Researcher: The target is a transposase, or possibly one domain of it: MDILRHSYRKKGQIEFWFDEFPHSPAVLTPIRHYYFVRYVKWSRHDPPVTRKDLEKMEILANTMLGTLQDYRKRKAYKSPLS

The starting antibody Fv is: VH: QVQLVQSGAEVKKPGASVKVSCKASGYTFTGYKMHWVRQAPGQGLEYMGWINPRNGRTNYAQKFQGRVTMTRDTSISTVYMEVRRLRSDDTAVYYCATLGRRLAVWGQGTLVTVSS VL: DIVMTQSPSSLSASVGDRVTITCRASQNIYFLLHWYQHEPGKAPKLLIYAADKLAGGVTSRFSGSGSGTDFTLTISTLQPEDFATYYCLQSAGLTMTFGGGTKVDIK

Predicted structure:
Amino acid sequence: MDILRHSYRKKGQIEFWFDEFPHSPAVLTPIRHYYFVRYVKWSRHDPPVTRKDLEKMEILANTMLGTLQDYRKRKAYKSPLS
Amino acid sequence: QVQLVQSGAEVKKPGASVKVSCKASGYTFTGYKMHWVRQAPGQGLEYMGWINPRNGRTNYAQKFQGRVTMTRDTSISTVYMEVRRLRSDDTAVYYCATLGRRLAVWGQGTLVTVSS
Amino acid sequence: DIVMTQSPSSLSASVGDRVTITCRASQNIYFLLHWYQHEPGKAPKLLIYAADKLAGGVTSRFSGSGSGTDFTLTISTLQPEDFATYYCLQSAGLTMTFGGGTKVDIK
Repeated sequence: MDILRHSYRKKGQIEFWFDEFPHSPAVLTPIRHYYFVRYVKWSRHDPPVTRKDLEKMEILANTMLGTLQDYRKRKAYKSPLS
Repeated sequence: QVQLVQSGAEVKKPGASVKVSCKASGYTFTGYKMHWVRQAPGQGLEYMGWINPRNGRTNYAQKFQGRVTMTRDTSISTVYMEVRRLRSDDTAVYYCATLGRRLAVWGQGTLVTVSS
Repeated sequence: DIVMTQSPSSLSASVGDRVTITCRASQNIYFLLHWYQHEPGKAPKLLIYAADKLAGGVTSRFSGSGSGTDFTLTISTLQPEDFATYYCLQSAGLTMTFGGGTKVDIK
């Protein structure tokens, strides 16, 4: 999986197109110091998006945006409220 | 067709500066960072850093911080990489590369020779 | 910086051999590992990206595997055109880094 293109949206959101899902952009939303996939505008012309695919999308997006180190820490951190 | 065309070979003396150009075509120039990589004779590939052509932001590998400057001219889809205070160990082939962090497309290379 | 340890540094092989080259990252780089072929006098050529994806126009004799810290490039049946130097590149760090290279020579 790799990024084809991206487009900036309002409120700091970013749309990303991926080579394995060329018709189904993912909308990424900032949270503090990194980004997560809020939703995918899925097209029936593309394969189903799996949980593993969502994680790859997040890894690729945060890498491109320079926030991967903060993204890594999120997996080692447990929120006191969850 | 995506293409990166670099400026010609250069011969420089120690202490001088060199500015290598990389002209892009066949893709949205401002949509991808431009990366620079060099190879000294008998050595491996060495990553130098990137420039974001959209906003001019740069990131340099620590070894090159303070000696390398990358700039761009969006009107001619061209990136420039300058190395200052040249030393003999800066003798290398310099490459530009793009289409993502996988470096899918490369320029032809520019030989920079630094000799007294 | 993320250190990439590539091995072996060189090898000798015959046409038809199966060749295996490894890269180890100093920290987790997920799947963000790419492989290049480099012949003297030419620009490097992307072979494999994202650990296991074949680049466009690259022969399926090349394959990649691994994730996290340990990665492998495999040439299933070595051909005369495959004698070159191979590099891995990690793209997970703020600064990308190459492995030291593996020179594949004819035996």

Where does it sit?

Modeller: Against the target's N-terminal residues, Asp19 and Glu20, and a largely helical stretch from Lys56 to Arg72. All structures and binding effects here are computed, not measured. Numbering is sequential along each chain; antibody residues are marked heavy or light, and the rest are the target's.

Researcher: What happens with heavy Gly31→Ser and light Tyr30→Trp?

Modeller: The candidate ranks lower than the start. Heavy position 31 makes no steady contact either way. In CDR-L1, the tryptophan keeps the tyrosine's packing on Ile59, Leu68 and Arg72 and adds Tyr71. Contacts form with Asp2 and Gln69, but heavy Arg101 and light Leu32 lose Thr63, so the larger ring may shift the fit.

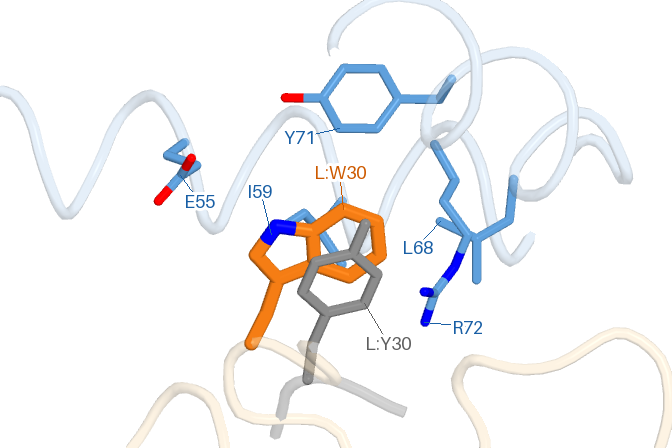
Light Tyr30→Trp near Ile59, Leu68, Tyr71 and Arg72, with the old side chain gray, the new one orange and target residues blue. Dashes in these pictures mark polar contacts in a single prediction; some don't hold up in repeat predictions, and the text doesn't count them.

Researcher: And heavy Arg101→Leu, in CDR-H3?

Modeller: Predicted affinity decreases sharply. The arginine packs on Thr63; with leucine, the antibody has no reliable placement, so contacts cannot explain the drop.

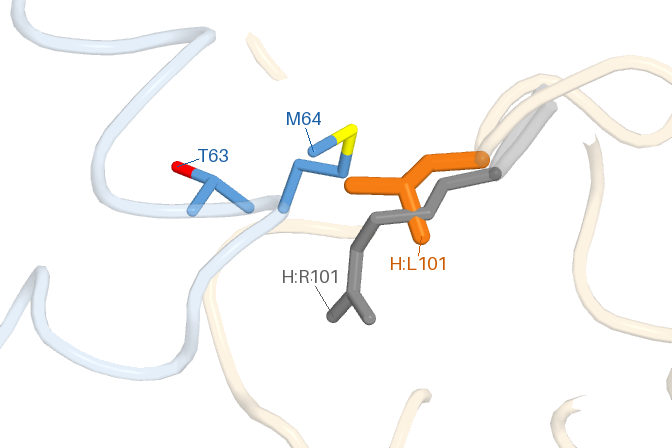
Heavy Arg101→Leu overlaid on the earlier pose, near Thr63 and Met64.

Researcher: Heavy Lys33→Asp with light Phe31→Ser?

Modeller: This ranks far lower, with an uncertain pose. The lysine hydrogen-bonds to the Met64 backbone, and the phenylalanine lies against Lys56, Ile59 and Leu60. Aspartate cannot replace that donor and serine offers little nonpolar surface, so either could be responsible.

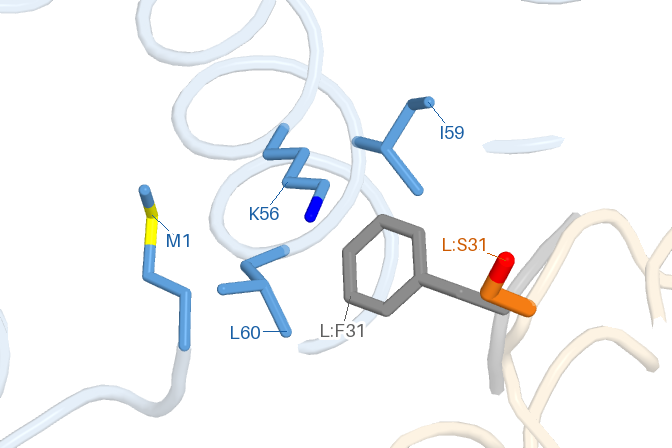
Light Phe31→Ser overlaid on the earlier pose, near Lys56, Ile59 and Leu60.

Researcher: What about light Leu32→Arg?

Modeller: Predicted affinity decreases steeply, and no clear pose emerges. The leucine rests on Ile59 and Thr63, where a long, charged side chain is probably hard to bury.

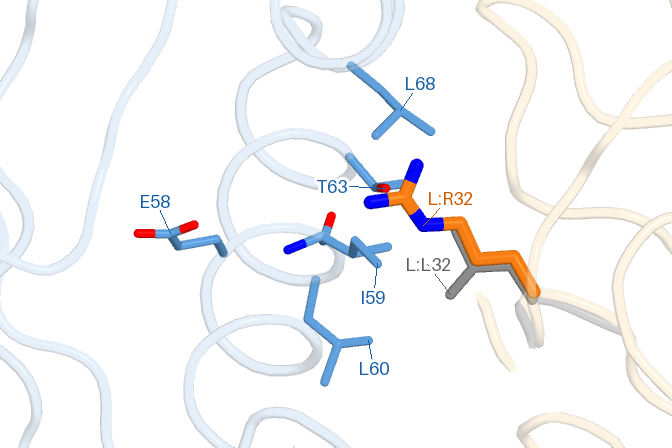
Light Leu32→Arg overlaid on the earlier pose, near Ile59 and Thr63.

Researcher: Light Tyr30→Glu?

Modeller: It ranks much lower and has no dependable placement. Glutamate could in principle pair with Arg72, but it gives up the ring that covers Ile59 and Leu68, which seems to matter more.

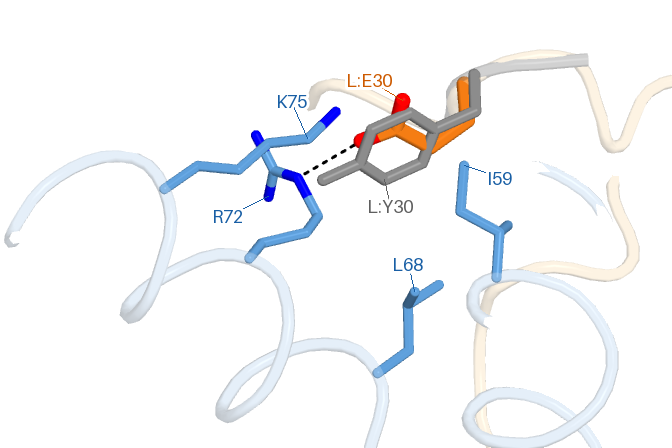
Light Tyr30→Glu near Ile59, Leu68, Arg72 and Lys75.

Researcher: How do heavy Tyr32→His and light Tyr30→Gln fare?

Modeller: Far lower in rank, without a settled pose. Heavy Tyr32, in CDR-H1, hydrogen-bonds to the Leu4 backbone, which shorter histidine might not reach. Glutamine removes the light-chain ring, as glutamate does. Their effects cannot be separated.

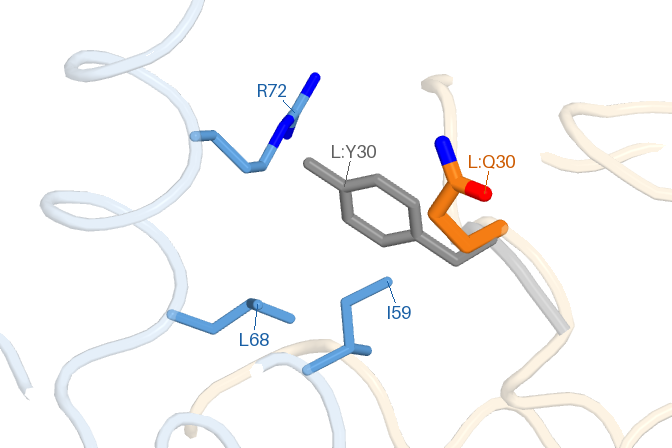
Light Tyr30→Gln overlaid on the earlier pose, near Ile59, Leu68 and Arg72.

Researcher: Light Phe31→Val with light Leu94→Gln?

Modeller: There is a large decrease in predicted affinity, and the pose is unresolved. Light Leu94, in CDR-L3, only grazes Gly66, so I suspect the valine, which is hydrophobic but perhaps too short to span Lys56, Ile59 and Leu60.

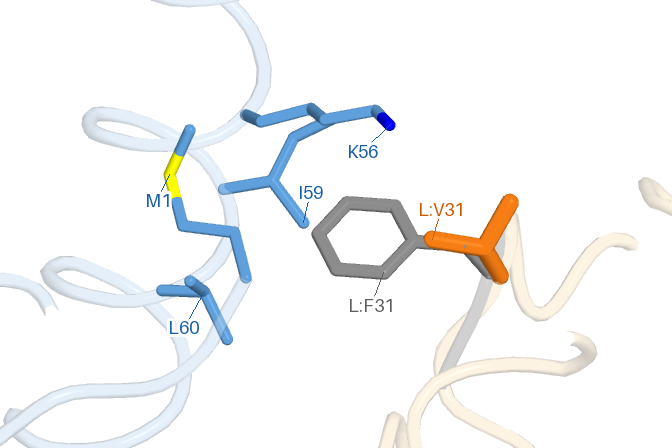
Light Phe31→Val overlaid on the earlier pose, near Lys56, Ile59 and Leu60.

Researcher: Heavy Tyr32→Gln with light Asn28→Asp?

Modeller: This candidate ranks far higher and becomes the best design so far, carrying both edits forward. Light Asn28 only brushes Arg72, whereas the aspartate hydrogen-bonds to it through its own backbone, and light Gln27 loses its bond there. The glutamine gives up the tyrosine's bond to Leu4, keeping only faint contact. Negative charge near Arg72 may help, but these contacts hardly explain so large a gain, and neither edit can take sole credit.

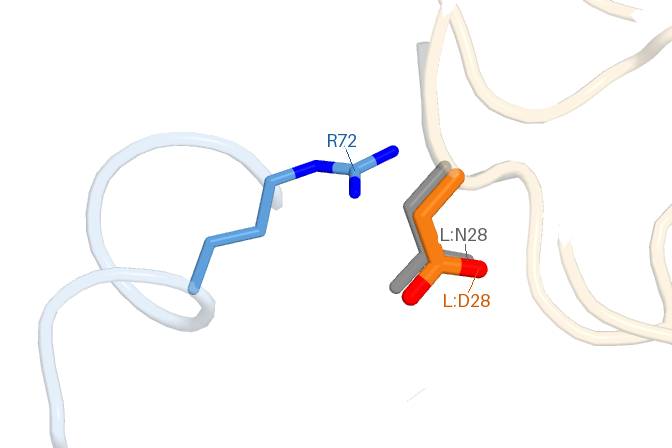
Light Asn28→Asp beside Arg72.

Researcher: From there, light Asp28→Thr and light Tyr30→Lys?

Modeller: Predicted affinity decreases greatly, with no trustworthy pose. The pair removes a negative charge near Arg72 and replaces the ring packed against it with a positive one, so repulsion and lost packing are both plausible.

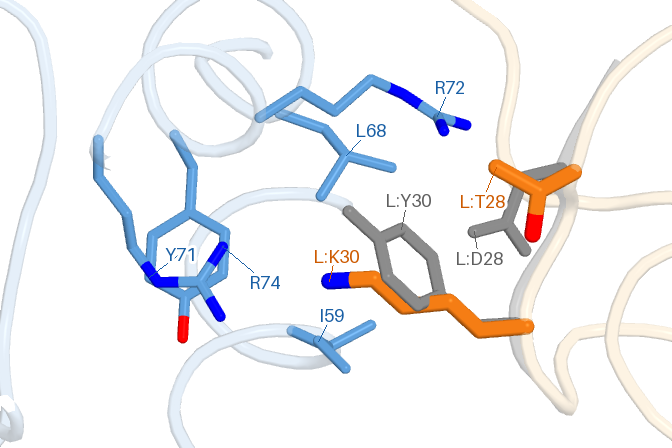
Light Asp28→Thr and Tyr30→Lys overlaid on the earlier pose, near Ile59, Leu68 and Arg72.

Researcher: Light Tyr30→Leu with light Ser91→Leu?

Modeller: The pair ranks far lower, and its placement is unclear. Leucine may not replace a flat ring across Ile59, Leu68 and Arg72. Light Ser91 only skims Thr63, though, and extra bulk there could also interfere.

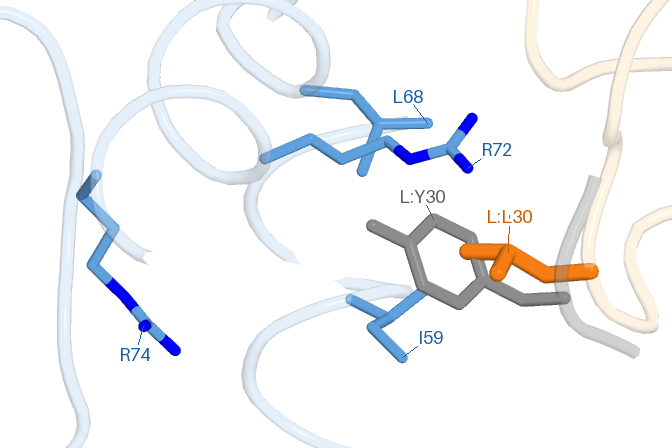
Light Tyr30→Leu near Ile59, Leu68 and Arg72.

Researcher: Light Phe31→Asp and light Leu32→His?

Modeller: Predicted affinity decreases markedly, and no firm pose remains. Both original residues pack on Ile59, so polar replacements probably leave this hydrophobic patch poorly covered, even with Lys56 near the aspartate.

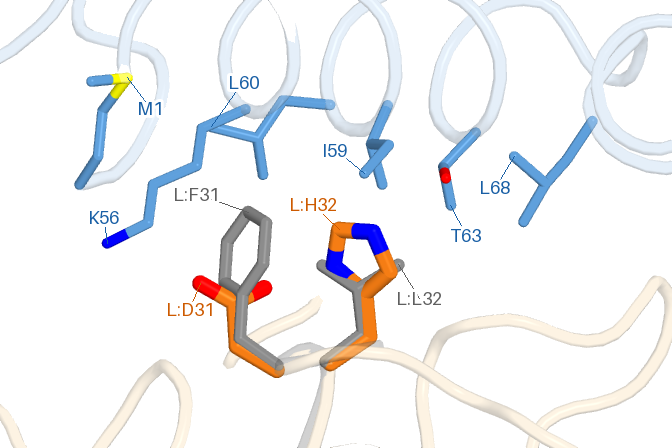
Light Phe31→Asp and Leu32→His overlaid on the earlier pose, near Lys56, Ile59, Leu60 and Thr63.

Researcher: What do light Ile29→Ala and light Tyr49→Phe do?

Modeller: They rank much lower. Light Ile29 has marginal contact with Arg72, while light Tyr49, a framework residue, packs on Asp2 and hydrogen-bonds to Asp19. Neither replacement holds a steady contact. Bonds appear elsewhere, including a salt bridge from light Lys53 to Asp19, but heavy Lys33 loses Met64, heavy Arg101 loses Thr63 and light Tyr30 loses Leu68. The missing hydroxyl or a loosened CDR-L1 could be the cause.

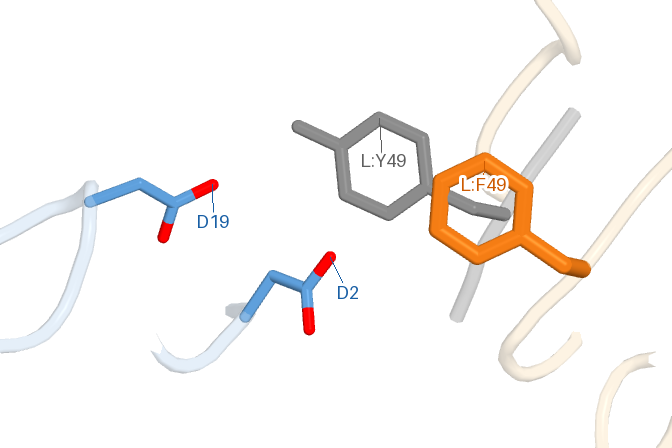
Light Tyr49→Phe near Asp2 and Asp19.

Researcher: Light Phe31→Thr alone?

Modeller: Predicted affinity decreases sharply, leaving the pose in doubt. This isolates the position and suggests that Lys56, Ile59 and Leu60 need a broad nonpolar partner, consistent with the serine, valine and aspartate candidates.

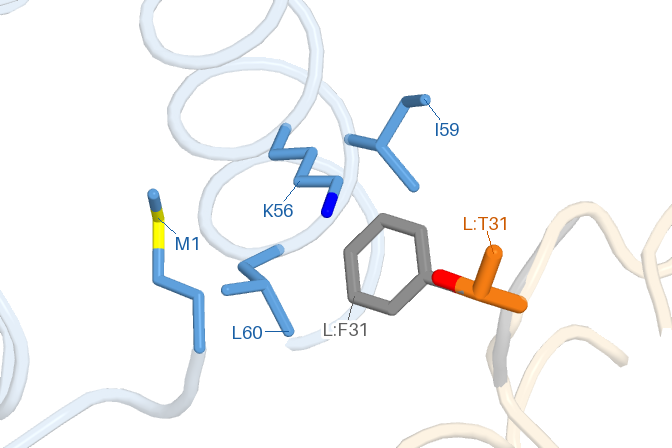
Light Phe31→Thr overlaid on the earlier pose, near Lys56, Ile59 and Leu60.

Researcher: And heavy Arg101→Leu on the best design so far?

Modeller: Predicted affinity increases greatly, and the edit is kept. Leucine packs on Thr63, as arginine does, and adds a hydrogen bond from its backbone to Asp2. Heavy Arg102 gains a similar bond to Asp2, heavy Gln32 bonds to the Leu4 backbone, and light Tyr49 packs on Met1. Leucine may let CDR-H3 settle against the N-terminus. The same edit ranks far lower on the starting design, so its benefit apparently depends on heavy Gln32, light Asp28 or both.

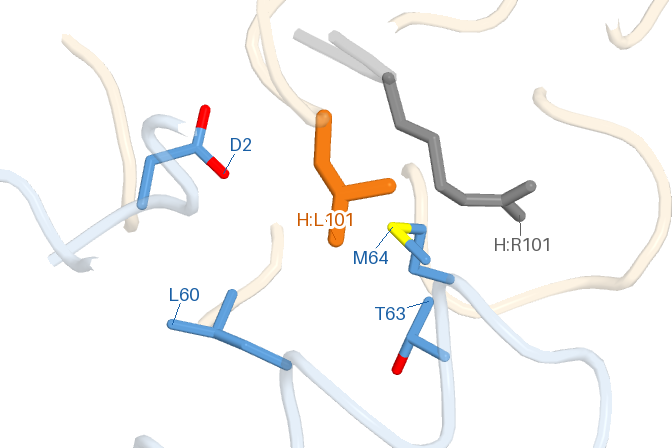
Heavy Arg101→Leu near Asp2, Leu60, Thr63 and Met64.

Researcher: Light Leu32→Phe?

Modeller: It ranks far lower, with no convincing pose. Phenylalanine is hydrophobic too, so the space at Ile59 and Thr63 probably limits size or shape, which would also fit the arginine result.

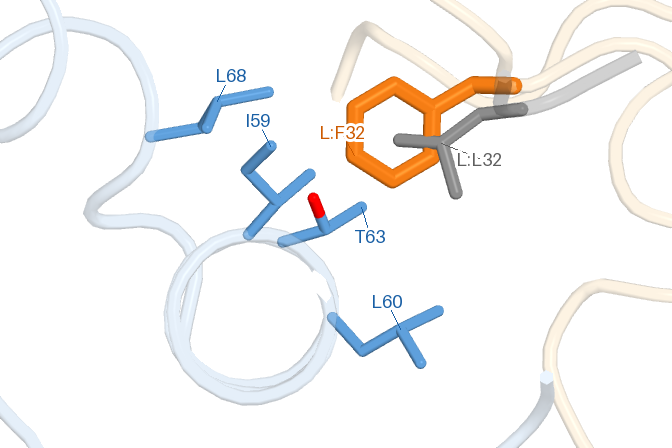
Light Leu32→Phe overlaid on the earlier pose, near Ile59 and Thr63.

Researcher: Heavy Leu101→Ala?

Modeller: Predicted affinity decreases substantially. Alanine loses the Thr63 packing and the bond to Asp2, which it scarcely reaches. Heavy Arg102 loses its packing and backbone bond with Asp2, and light Tyr49 leaves Met1. Leucine's bulk seems to position the loop, so simply removing arginine's charge is not enough.

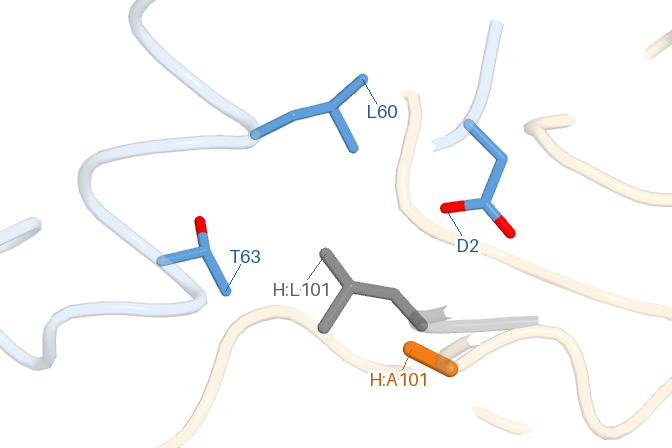
Heavy Leu101→Ala near Asp2, Leu60 and Thr63.

Researcher: Which design is best overall?

Modeller: The one with heavy Tyr32→Gln, heavy Arg101→Leu and light Asn28→Asp. It ranks far higher than the start and has a confidently predicted interface. Its sequence is: VH: QVQLVQSGAEVKKPGASVKVSCKASGYTFTGQKMHWVRQAPGQGLEYMGWINPRNGRTNYAQKFQGRVTMTRDTSISTVYMEVRRLRSDDTAVYYCATLGLRLAVWGQGTLVTVSS VL: DIVMTQSPSSLSASVGDRVTITCRASQDIYFLLHWYQHEPGKAPKLLIYAADKLAGGVTSRFSGSGSGTDFTLTISTLQPEDFATYYCLQSAGLTMTFGGGTKVDIK

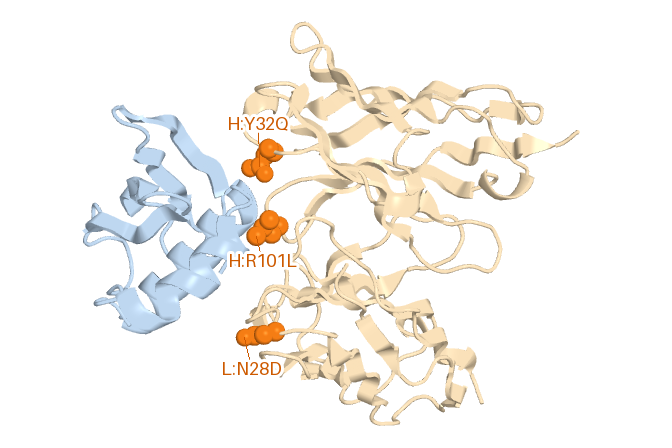
The final complex, with the target pale blue, the antibody pale orange and side chains differing from the start as orange spheres.

Researcher: What does this target want from a binder?

Modeller: The predictions favor nonpolar cover around Ile59, from light Tyr30, Phe31 and Leu32. They favor leucine at heavy 101 against Thr63, provided it comes with heavy Gln32 by Leu4 and light Asp28 by Arg72, a pair whose shares are unresolved.

Polar contacts surround that core, though none is tested alone: salt bridges from heavy Arg102 to Asp2 and light Lys53 to Glu20, and hydrogen bonds from light Tyr49 to Asp19, heavy Lys33 to the Met64 backbone and heavy Arg54 to Tyr8.

The predictions argue against small or charged replacements for the rings at light 30 and 31, bulkier or charged residues at light 32, and shrinking heavy 101 to alanine.